User: The target is a putative bacterial lipopolysaccharide biosynthesis-related acetyltransferase, and the design is a 67-residue minibinder. How does it sit?

Target sequence: MWAKRVVNLNGLIRILYRVYRLSLKGAEIGDLSVIGTVELNGKASNLKMGRECVLGSRVHLALHDRIVFGNNVVVNDGCILLTASHDIDDPDWKHVKAPIVVEDYAWIATNAIILPGVSIGYGAVVGAGAVVTKNVPAYSVVAGNPARILKQRAARQFSYSTVRFLAPIEAWVGIRDGIN

Starting design: SSNLSPPEKAFFIRAARMVAHLKQHGLVDEEFAVDVYRLFLPDKPEEELRELARDPEALERYLATLE

Advisor: All structures and binding outcomes here are computed predictions, not measurements. The binder's first helix lays Phe11 against target Leu16, Tyr17 and Tyr20, and Met18 against target Leu32 and Val163. Its Arg14 hydrogen-bonds to the backbone of target Ile29 and Gly30. From the second helix, Phe32, Val36, Leu39 and Phe40 cover a patch around target Leu9, Leu12 and Ile13.

User: What happens with P7G, A10V and V36M together?

Advisor: The variant is predicted to bind more tightly and becomes the incumbent, the design that further edits build on. In the first helix, Val10 reaches target Tyr20, which alanine does not steadily touch, while Gly7 gives up most of proline's contact with that ring. Met36 keeps target Leu9 but loses Leu12, and binder Arg14 leaves target Leu16. No single edit can be credited.

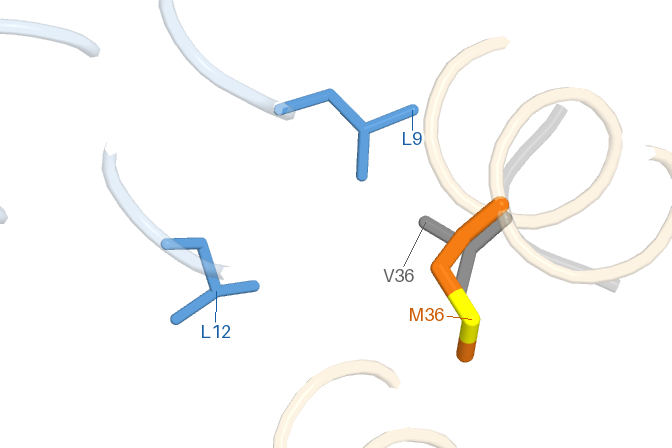
V36M beside target Leu9 and Leu12, with the old side chain gray, the new one orange and the target's residues blue. Throughout, dashed lines are the polar contacts of just the one model drawn; some don't hold up in repeat predictions, and the text doesn't count them.

User: And E31D, in the second helix?

Advisor: It is predicted to be tolerated, leaving the incumbent in place. Neither acid holds a steady target contact here, so the shorter side chain probably has little to lose.

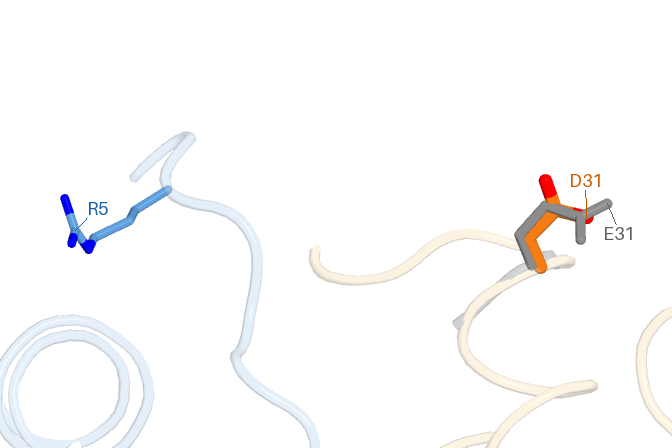
E31D with target Arg5.

User: What about H21F, in the first helix?

Advisor: The prediction is essentially unchanged, so His21 stays. Histidine rests on target Leu32 and hydrogen-bonds to Ser161. Phenylalanine cannot make that bond but lies against target Leu32, Ser161 and Val163, and the wider packing may compensate.

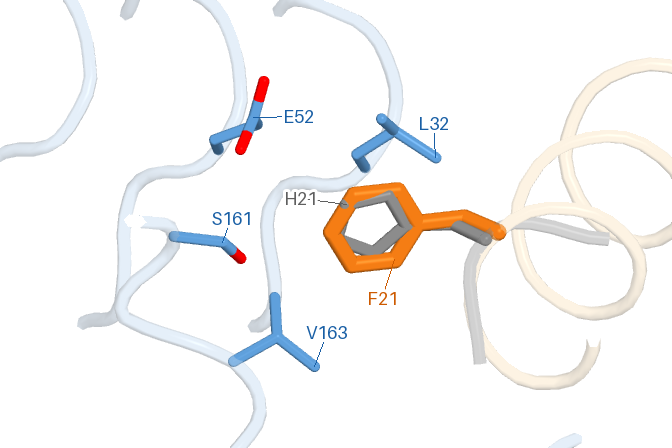
H21F among target Leu32, Glu52, Ser161 and Val163.

User: How do A15Q, R17M and F32W fare together?

Advisor: They bring a large predicted loss and are dropped. No reliable binding pose emerges. In the incumbent, Ala15 grazes target Leu16, Arg17 forms a salt bridge with target Asp31, and Phe32 fits against target Asn8, Leu9 and Leu12. Added polarity, lost charge or extra bulk could each be responsible.

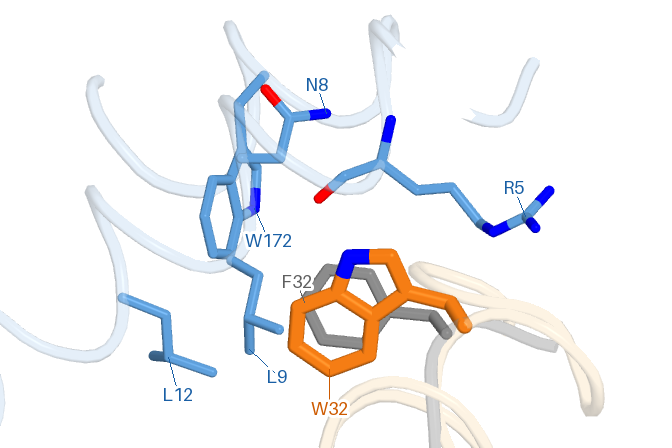
F32W laid onto the earlier design's pose, with target Arg5, Asn8, Leu9, Leu12 and Trp172.

User: What does F11L do?

Advisor: It is level with the incumbent by the score, and Phe11 remains. The ring spans target Ile13, Leu16, Tyr17 and Tyr20, whereas leucine reaches only Leu16 and Tyr17. Binder Phe40 picks up target Ile13, perhaps offsetting the smaller footprint.

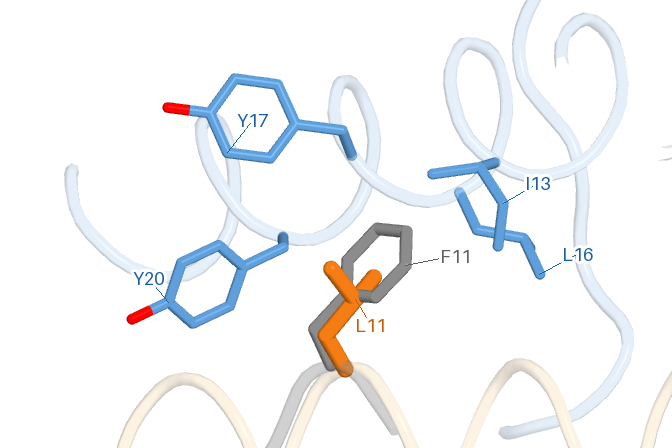
F11L against target Ile13, Leu16, Tyr17 and Tyr20.

User: Suppose F11L is combined with L22E and E31D?

Advisor: That is predicted to be severely damaging and is not kept. The binder has no dependable placement. Since F11L and E31D are each tolerated alone, suspicion falls on L22E, which puts a charge where leucine meets the nonpolar target Leu12. Without L22E on its own, that remains an inference.

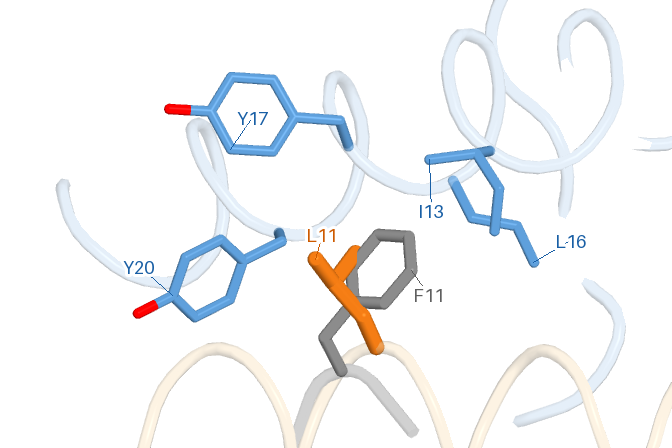
F11L with target Ile13, Leu16, Tyr17 and Tyr20.

User: And F11W, R14F and E31R?

Advisor: This variant is far inferior by the score, so the incumbent stands. Its position on the target is uncertain. Tryptophan may crowd the patch under Phe11, and phenylalanine cannot replace Arg14's hydrogen bonds to the target backbone. The charge reversal at binder position 31 removes no steady contact. Their effects cannot be separated here.

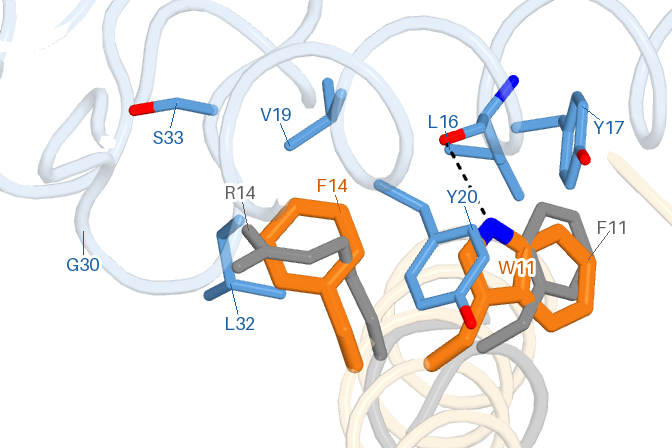
R14F and F11W near target Leu16, Tyr17, Val19, Tyr20, Gly30, Leu32 and Ser33.

User: What about R14F alone?

Advisor: It is predicted to bind far more weakly and is discarded. This edit is enough to leave the pose unresolved. Arginine lies along target Val19 and donates hydrogen bonds to the loop backbone at Ile29 and Gly30. A purely nonpolar ring plausibly leaves those backbone groups without a partner.

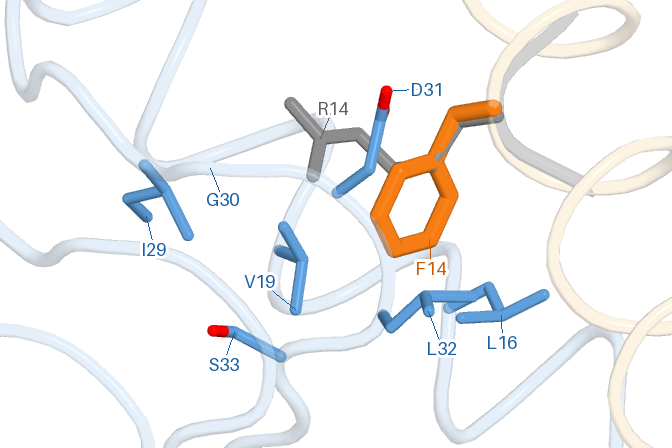
R14F laid onto the earlier design's pose, with target Leu16, Val19, Ile29, Gly30, Asp31, Leu32 and Ser33.

User: How does D35W, in the second helix, turn out?

Advisor: A large predicted loss rules it out. Asp35 only brushes target Leu9, yet the tryptophan variant has no convincing pose. That light contact does not explain the result, though excess bulk or the missing negative charge might.

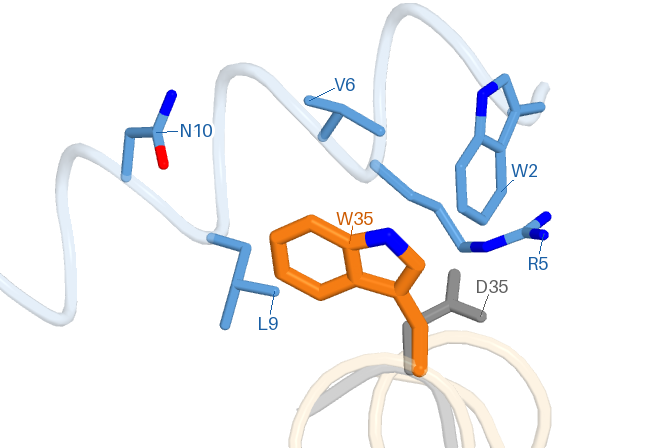
D35W laid onto the earlier design's pose, with target Trp2, Arg5, Val6, Leu9 and Asn10.

User: And R17K, in the first helix?

Advisor: It is predicted to be tolerated, and the incumbent keeps arginine. Lysine preserves the salt bridge to target Asp31 and also leans against that residue, suggesting that either positive side chain serves.

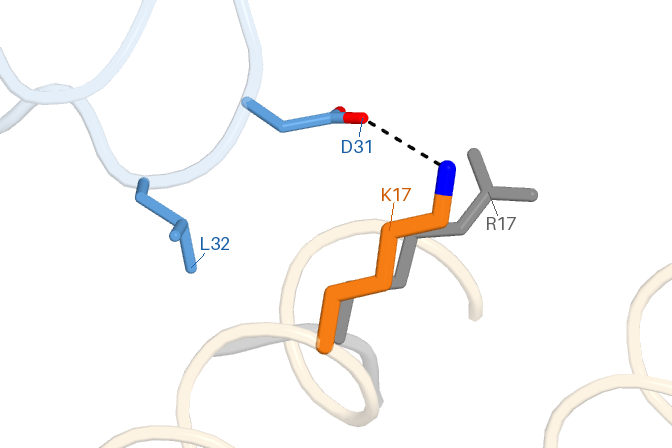
R17K beside target Asp31 and Leu32.

User: What follows from M18E, next along that helix?

Advisor: The edit is predicted to be highly damaging, so Met18 stays. Methionine nestles against target Leu16 and Leu32, while the glutamate variant cannot be placed with confidence. Burying a carboxylate between leucines probably costs it water without supplying a polar partner.

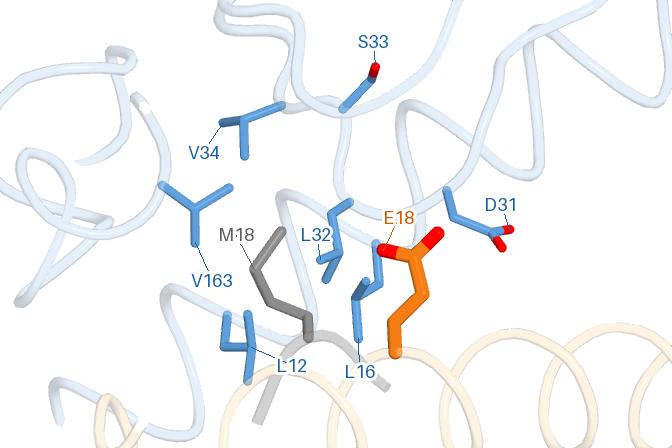
M18E among target Leu12, Leu16, Asp31, Leu32, Ser33, Val34 and Val163.

User: What about V10T, R14Y and F32L together?

Advisor: There is no clear predicted gain or loss, and none is carried forward. Thr10 still meets target Tyr20, and Leu32 keeps phenylalanine's partners. Tyr14 exchanges the backbone hydrogen bonds for packing on target Leu16, Val19 and Tyr20.

The pose shifts, bringing binder Leu22 and His25 onto target Leu32, and binder Arg38 near the like-charged target Arg5. The Arg17 salt bridge and His21 hydrogen bond disappear. These changes seem to balance out.

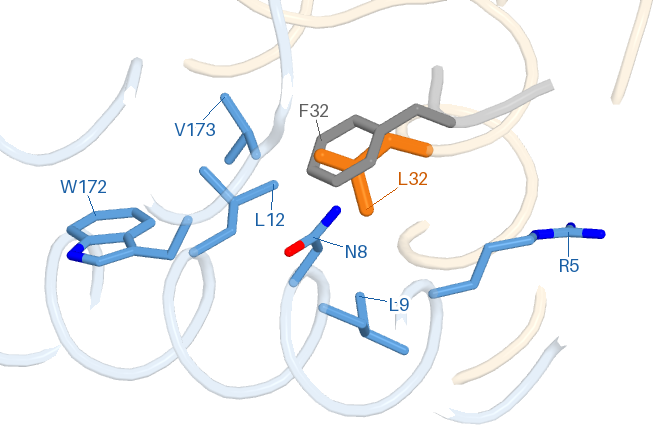
F32L with target Arg5, Asn8, Leu9, Leu12, Trp172 and Val173.

User: How about G7M, early in the first helix?

Advisor: It is predicted to bind more weakly, so glycine is retained. Methionine packs against target Tyr20, which glycine scarcely reaches. The contacts do not explain the loss, but they show that more contact need not help.

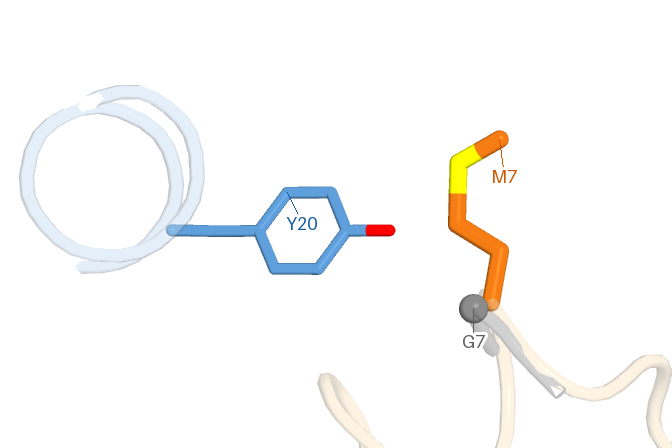
G7M beside target Tyr20.

User: And A15V, in the same helix?

Advisor: It gives a large predicted gain and becomes the incumbent. Valine sits firmly on target Leu16, where alanine only grazes. Binder Met18 also gains target Leu12, and Met36 gains target Leu12 and Ile13. The branched side chain likely fills a gap and helps both helices settle.

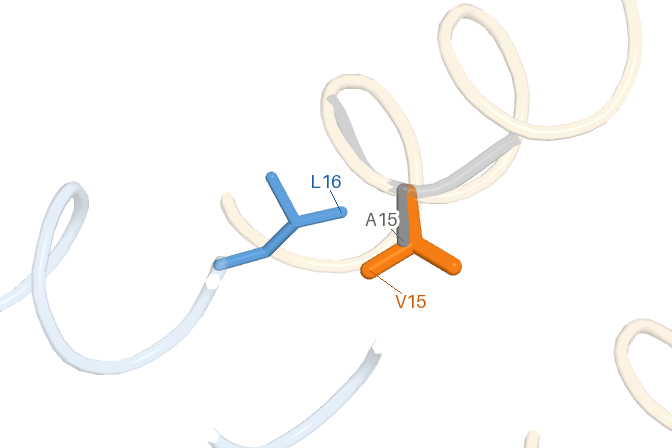
A15V beside target Leu16.

User: What does R14Y do on that background?

Advisor: It is inferior by the score, so Arg14 stays. Tyrosine contacts target Leu16, Val19 and Asp31 and hydrogen-bonds to the backbone of Ser33. However, arginine's bonds to target Ile29 and Gly30 are gone, and binder Met18 loses target Leu12. The hydroxyl may explain why the loss is milder than with phenylalanine, although the earlier, tolerated Tyr14 variant shows no such bond in its shifted pose.

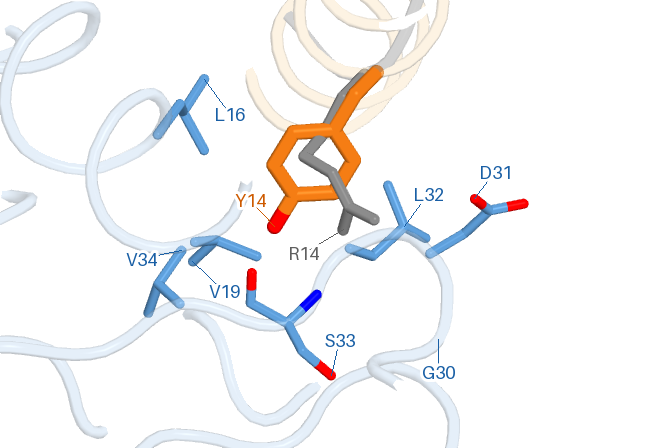
R14Y among target Leu16, Val19, Gly30, Asp31, Leu32, Ser33 and Val34.

User: Which design is best overall?

Advisor: The one carrying P7G, A10V, A15V and V36M, which is predicted to bind far more tightly than the start, with a confidently modelled interface.

Final design: SSNLSPGEKVFFIRVARMVAHLKQHGLVDEEFAVDMYRLFLPDKPEEELRELARDPEALERYLATLE

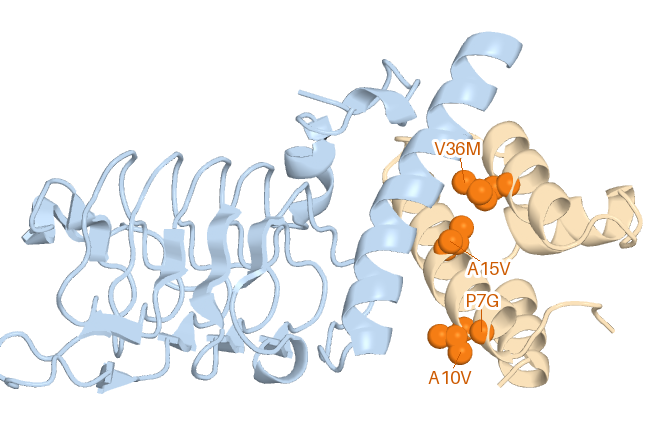
The whole final complex, with the target pale blue, the binder pale orange and side chains that differ from the start as orange spheres.

User: So what does this target want from a binder?

Advisor: The predictions favor nonpolar coverage of the target helix running from Leu9 to Tyr20. Binder Val10, Phe11, Val15, Met18, Leu22, Phe32 and Met36 provide it, with valine at 15 the clearest single gain and leucine acceptable at 11.

Around that patch, they favor binder Arg14 against the target's loop backbone, and arginine or lysine at 17 facing target Asp31. In the final model, binder Asp29 and Asp35 also pair with target Arg5. Binder position 21 accepts histidine or phenylalanine, and 31 accepts either acid.

The predictions argue against an acid at binder position 18 and probably 22, methionine at 7, tryptophan at 35, and replacing Arg14 alone with an aromatic residue, especially phenylalanine.